Designing a nanobody against ferrous iron transport protein A

The starting design was a 118-residue nanobody with no reliably predicted way of sitting on its target, ferrous iron transport protein A from Cellvibrionales. Every structure here, and every verdict on whether binding rose, fell or held, was computed rather than measured.

Target: MPDTAESTDGPMTLRKLHQGRSGVVSHLTSELSEALATRLTDLGFRVGQRVHCIQQPGFGAPRVYRVNGSTYSLDNQLAEQVVLIDDSTS

Starting nanobody: QVKLEESGGGLVQAGGSLRLSCAASGRTSSIRISGWFRQTPGKERELVAAIRPKNGRTHYADSVKGRFTISRDNAKSTVYLQMNSLKPEDTAVYYCAALDRGSEYFYWGPGTQVTVSS

Residues are numbered sequentially along each chain, without an antibody numbering scheme. All mutations were in the nanobody, and each trial was built on and compared with the best design so far, called the reference.

Trial 1. Y105S/F106Y changed two neighbouring aromatic residues in CDR3, the third binding loop, neither with known contacts. The result was a predicted loss, and the starting design remained the reference. The variant also lacked a dependable pose, so no structural explanation was available.

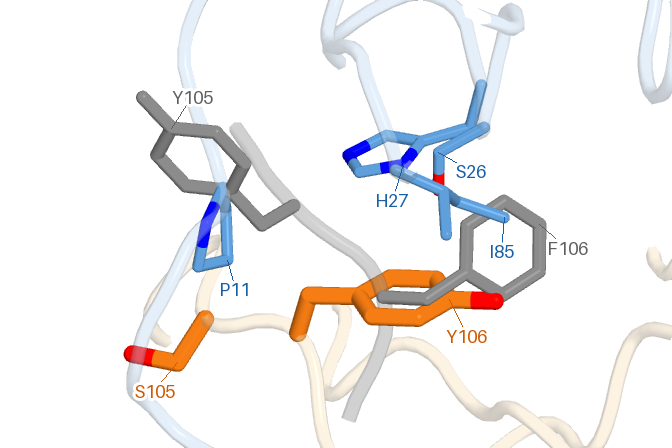
Y105S/F106Y near target Pro11, Ser26, His27 and Ile85, with the old binder laid onto the new pose (old side chains gray, new ones orange, target residues blue). Each close-up shows one of several predicted models, with close polar atoms joined by dashes; only those that persist from model to model count as bonds in the text.

Trial 2. R32I/K54R altered basic residues in CDR1 and CDR2, again without known partners. A predicted gain made this the new reference. The nanobody now had a defined pose, with Ile32 grazing target Arg50, Asp87 and Thr89, and its Arg54 just reaching target Thr89. Such light contacts did not reveal which mutation mattered.

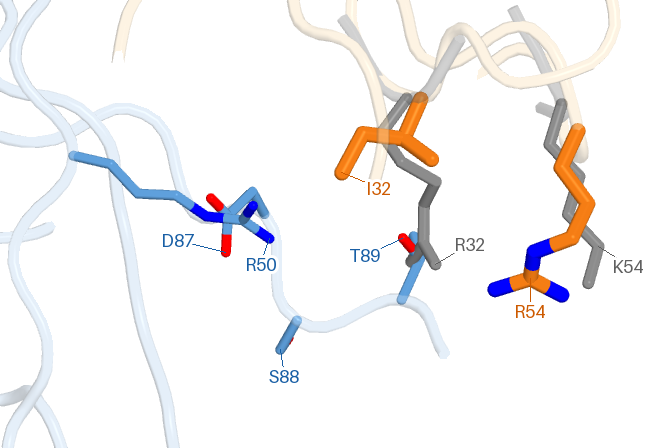
R32I/K54R beside target Arg50, Asp87, Ser88 and Thr89.

Trial 3. R52K/R57K exchanged two CDR2 arginines for lysines. Arg52 had held target Asp86 through a salt bridge and a hydrogen bond to its backbone, while binder Arg57 had no consistent partner. A large predicted loss followed, and the pair was dropped. The pose became uncertain, suggesting that preserving charge was not enough in this design.

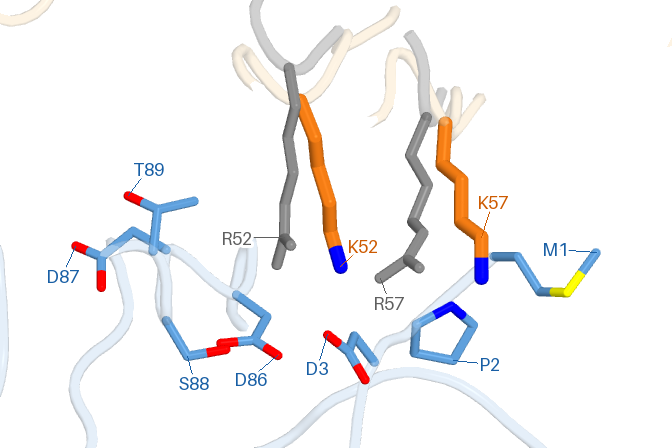
R52K/R57K laid onto the earlier pose, near target Met1 to Asp3 and Asp86 to Thr89.

Trial 4. D100L/G102D/F106L reworked CDR3. Asp100 and Gly102 had brushed target Arg50, while binder Phe106 lay against target Val24, Gly48 and Ile85. The predicted gain was large, and all three mutations were carried forward. Leu106 kept the packing on target Val24 and Gly48 and a backbone hydrogen bond to the latter, but no longer reached Ile85. Binder Leu100 and Asp102 still only skimmed target Arg50. Leucine may have fitted the hydrophobic patch better than a ring, though relocating the negative charge could also have helped.

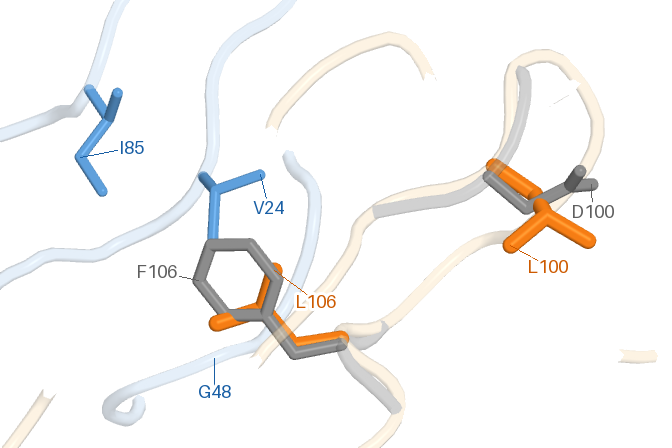
D100L/F106L with target Val24, Gly48 and Ile85.

Trial 5. R54K/Y105A reverted Arg54, by then without a lasting contact, and trimmed Tyr105, which had loosely met target Gly48, Gln49 and Arg50. This brought a predicted gain and became the reference. Ala105 settled against target Gln49, while binder Lys54 stayed unengaged. The smaller side chain perhaps let CDR3 lie closer to the target strand.

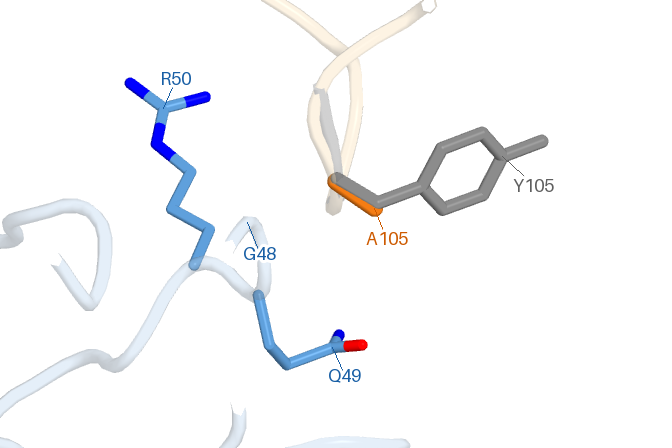
Y105A beside target Gly48, Gln49 and Arg50.

Trial 6. N55G/L99F replaced Asn55, which had no regular partner, and Leu99, which rested on target Val24, Arg50 and Asp87. The variant was discarded after a large predicted loss. It could not be placed reliably; the ring may have crowded the site, or glycine may have loosened CDR2.

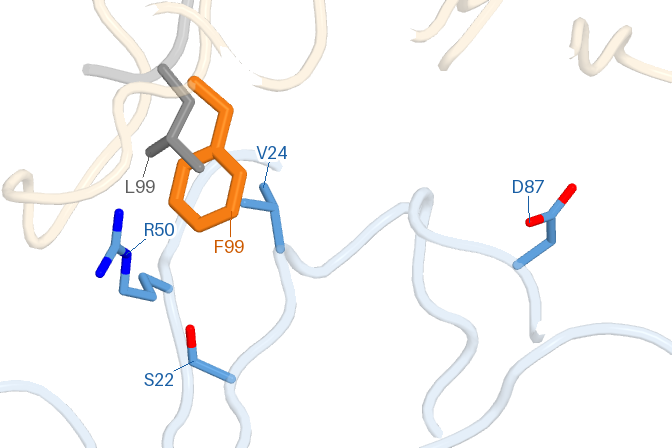
L99F among target Ser22, Val24, Arg50 and Asp87.

Trial 7. K54R/A105G/L106F changed the unengaged Lys54 along with Ala105 and Leu106, which together covered target Val24, Gly48 and Gln49. A large predicted loss left the reference standing. Phe106 reached target Ile85 again, but binder Gly105 made only glancing contact. Elsewhere, binder Ile33, Arg101 and Glu104 lost interactions with target Ile85, Arg50 and His52, respectively. Extra local packing apparently came at the expense of the wider fit.

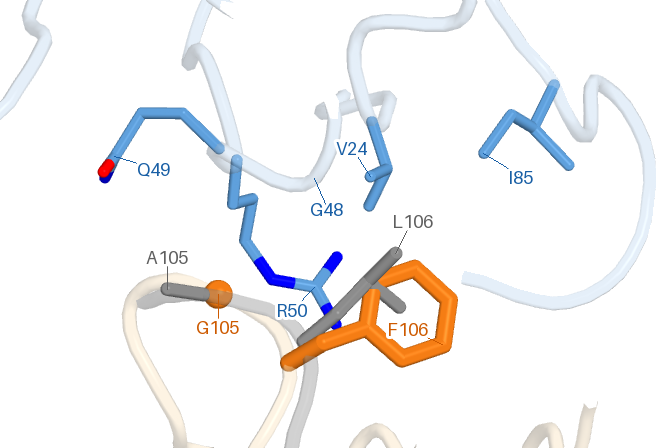
A105G/L106F with target Val24, Gly48, Gln49, Arg50 and Ile85.

Trial 8. I33F/L106F introduced two rings. Ile33 had leaned on target Ile85 and Asp87, and binder Leu106 on target Val24 and Gly48. The predicted loss was large, so neither was kept. The nanobody shifted: Phe33 retained only target Ile85, binder Leu47 left that residue, and binder Leu99 and Arg101 lost interactions with target Arg50. Added bulk probably displaced the binding face.

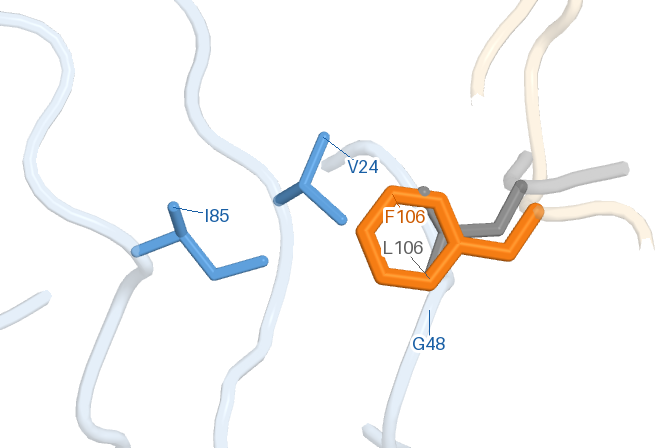
L106F against target Val24, Gly48 and Ile85.

Trial 9. A105G/L106F again changed the residues covering target Val24, Gly48 and Gln49, this time leaving binder Lys54 alone. It too gave a large predicted loss, so the setback in trial 7 had not required K54R. Gly105 sat loosely, Phe106 added target Ile85, and binder Glu104 stopped packing against target His52. Either glycine's flexibility or the ring's bulk could have been responsible.

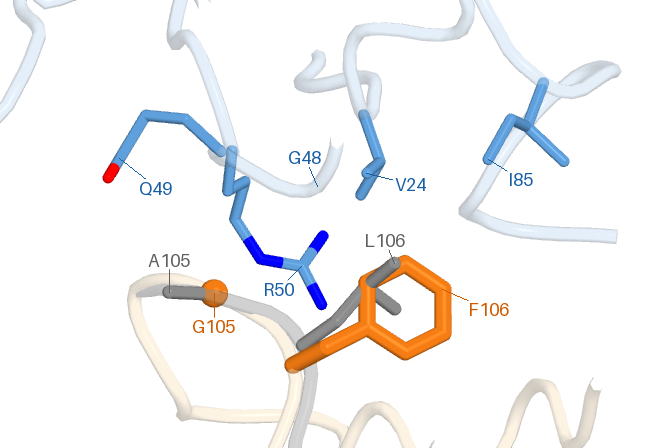
A105G/L106F near target Val24, Gly48 to Arg50, and Ile85.

Trial 10. R57L/L99D replaced Arg57, which had just reached target Ser90, and the leucine resting on target Val24, Arg50 and Asp87. The pair was rejected with a large predicted loss. No clear pose emerged. Aspartate plausibly suited neither the nonpolar valine nor the nearby target aspartate.

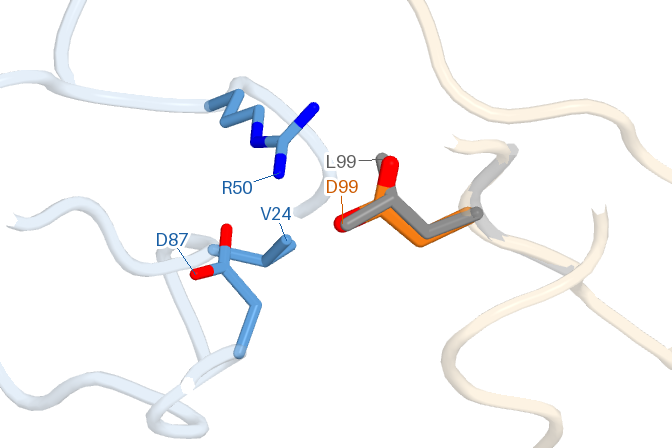
L99D laid onto the earlier pose, with target Val24, Arg50 and Asp87.

Trial 11. R52K alone changed the arginine that was then hydrogen-bonded to the backbone of target Asp86 and Ser88. It produced a predicted gain and entered the reference. Lys52 packed against target Asp86, formed a salt bridge with it, and hydrogen-bonded to both the backbone and side chain of target Ser88. Its compact charged tip seemed to suit this acidic loop. The loss in trial 3 therefore probably reflected R57K or the different surrounding sequence.

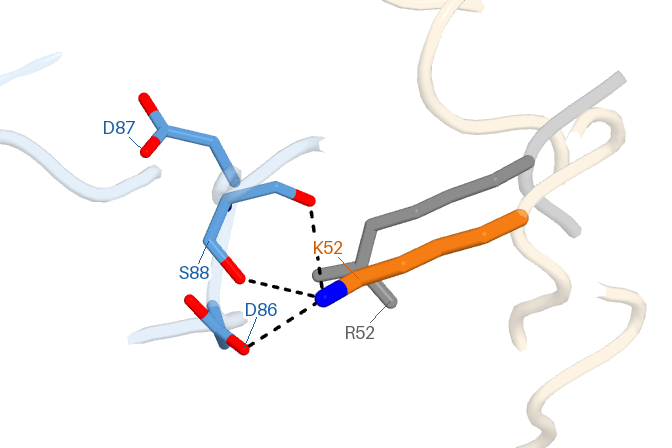
R52K beside target Asp86, Asp87 and Ser88.

Trial 12. I32V/R57K/L99I made three conservative swaps. The old residues had, in order, packed against target Asp87 and Thr89, formed a salt bridge with target Glu6, and covered target Val24 and Arg50. A large predicted loss ruled the set out. Ile99 kept leucine's partners, but Val32 merely grazed target Ser88, and binder Lys57 switched to target Asp86. Binder Trp108 gained target Val47, while binder Ile33, Lys52 and Asn55 lost contacts along the target's C-terminal tail. A disturbed hold on that tail was a likely cause.

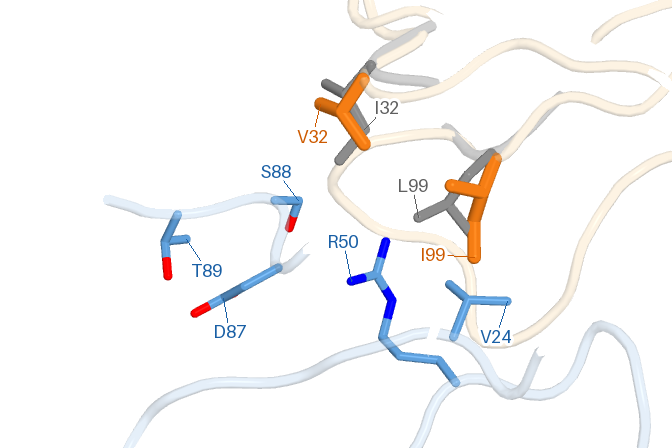
I32V/L99I with target Val24, Arg50 and Asp87 to Thr89.

Trial 13. R57E/L99A/S103T reversed the charge facing target Glu6, shortened the leucine on target Val24 and Arg50, and altered binder Ser103, which shared a backbone hydrogen bond with that arginine. The outcome was a large predicted loss, with no trustworthy pose. Charge repulsion and lost hydrophobic packing were both plausible reasons.

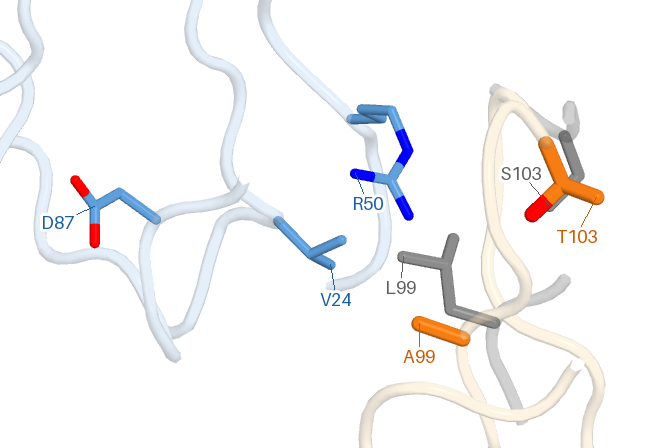
L99A/S103T near target Val24, Arg50 and Asp87.

Trial 14. K54R lengthened a side chain that had lightly touched target Thr89. Predicted binding was essentially unchanged, and the reference kept lysine. Arg54 formed a hydrogen bond to the backbone of target Thr89, but such a peripheral bond may have done little more than replace one to water.

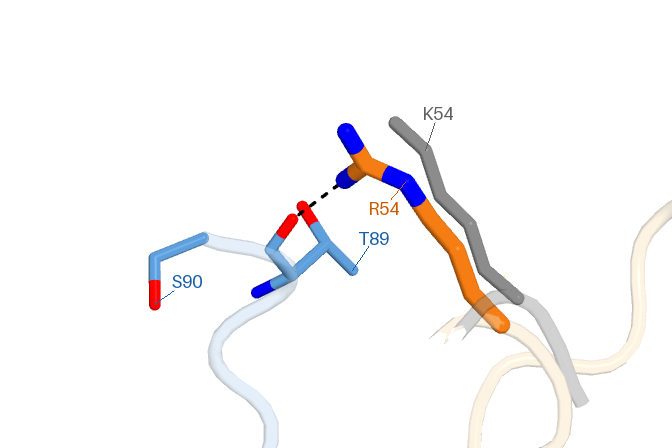
K54R beside target Thr89 and Ser90.

Trial 15. R57H/S103Q/L106Y changed the respective partners of target Glu6, of Arg50, and of Val24 and Gly48. The predicted loss was large, and the reference stood. Binder Gln103 and Tyr106 preserved the old contacts, whereas His57 found no stable partner. The missing salt bridge offered one explanation, and another ring at binder position 106 a second.

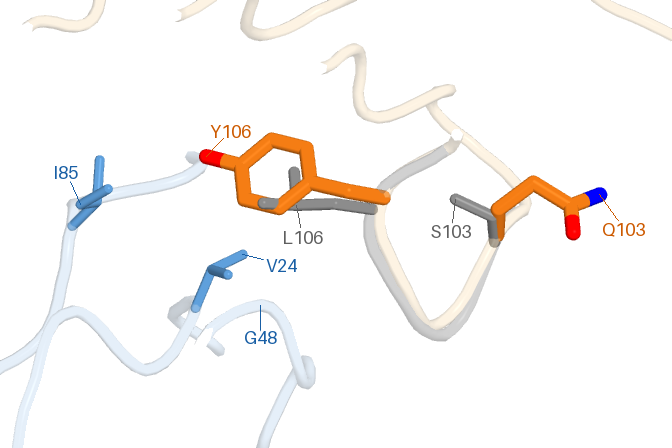
S103Q/L106Y with target Val24, Gly48 and Ile85.

Trial 16. I32L/L99Y/R101F replaced the isoleucine on target Asp87 and Thr89, the leucine on target Val24 and Arg50, and an arginine joined to target Arg50 by a backbone hydrogen bond. Together they caused a large predicted loss. The pose was unresolved, so crowding by the new rings remained a conjecture.

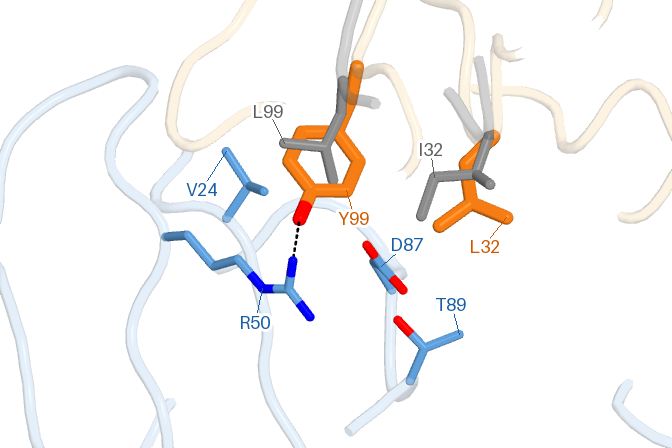
I32L/L99Y near target Val24, Arg50, Asp87 and Thr89.

Trial 17. L99Y/A105G/L106F changed both leucines flanking target Val24, plus the alanine by then only brushing target Gly48 to Arg50. Again there was a large predicted loss, and the nanobody found no definite position. Two rings around one valine may have been too bulky.

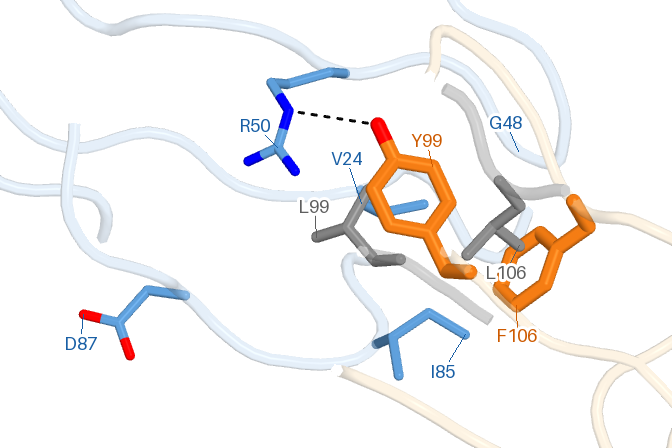
L99Y/L106F around target Val24, Gly48, Arg50, Ile85 and Asp87.

Trial 18. T58V swapped a hydroxyl for a methyl group on a CDR2 residue without persistent target contact. The prediction stayed about level, and threonine was retained. Val58 was equally uninvolved, which probably explained the indifference.

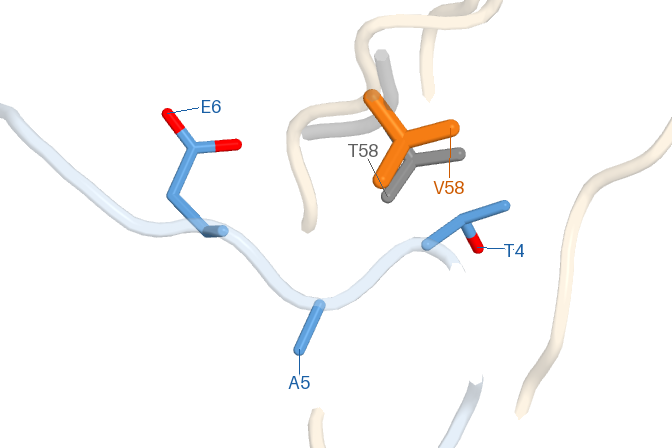
T58V with target Thr4, Ala5 and Glu6.

Trial 19. I33K put a positive charge where isoleucine had packed against target Ile85 and Asp87. It was set aside after a large predicted loss. Lys33 made a salt bridge with target Asp87 and a hydrogen bond to its backbone, and binder His59 and Trp108 gained packing. However, binder Lys52 lost its hold on target Asp86 and the Ser88 backbone. The two lysines may have competed for the same acidic loop.

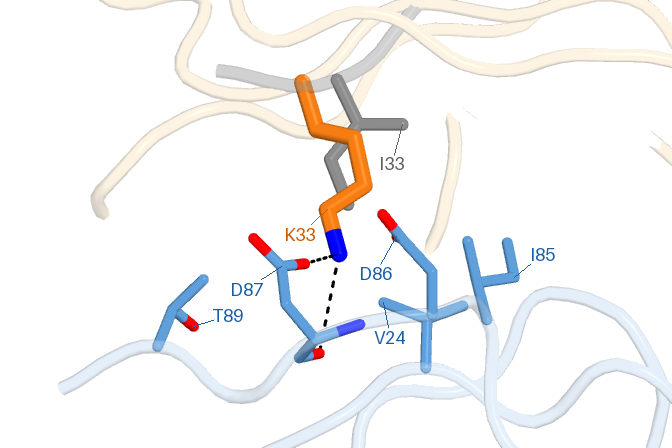
I33K near target Val24, Ile85, Asp86, Asp87 and Thr89.

The best design overall came from trial 11 and carried R32I/R52K/D100L/G102D/Y105A/F106L. It showed a large predicted gain over the start and a confidently modelled interface.

Final nanobody: QVKLEESGGGLVQAGGSLRLSCAASGRTSSIIISGWFRQTPGKERELVAAIKPKNGRTHYADSVKGRFTISRDNAKSTVYLQMNSLKPEDTAVYYCAALLRDSEALYWGPGTQVTVSS

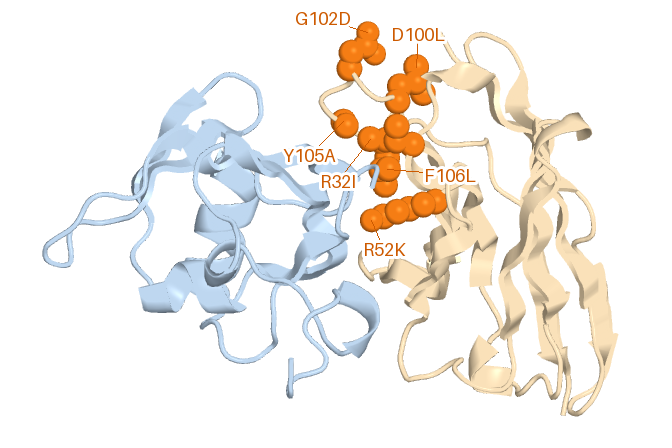
The final complex, with the target pale blue, the nanobody pale orange and side chains differing from the start as orange spheres.

The predictions favored a binder that held two parts of the target. Along the strands, binder Leu99 and Leu106 flanked target Val24, while binder Arg101, Ser103, Glu104 and Leu106 made backbone hydrogen bonds with target Gly48 to Arg50. Binder Glu104 also engaged target His52, and the favored designs had a small alanine at binder position 105. Framework Phe37 and Leu47 added hydrophobic cover over target Val47 and Ile85.

Along the target's tail, from Ile85 to Ser90, the predictions favored aliphatic packing from binder Ile32 and Ile33, a hydrogen bond from Asn55, and lysine at 52, the only mutation to give a gain on its own. Binder Arg57 supplied a positive charge for target Glu6, while binder positions 54 and 58 tolerated conservative swaps.

The predictions argued against lysine at binder position 33. They also disfavored rings at 33 or 106, glycine at 105, and replacing Leu99 or Arg57, although those mutations were tried only in combinations. Above all, they favored preserving the hold on both strands and tail over adding a contact at its expense.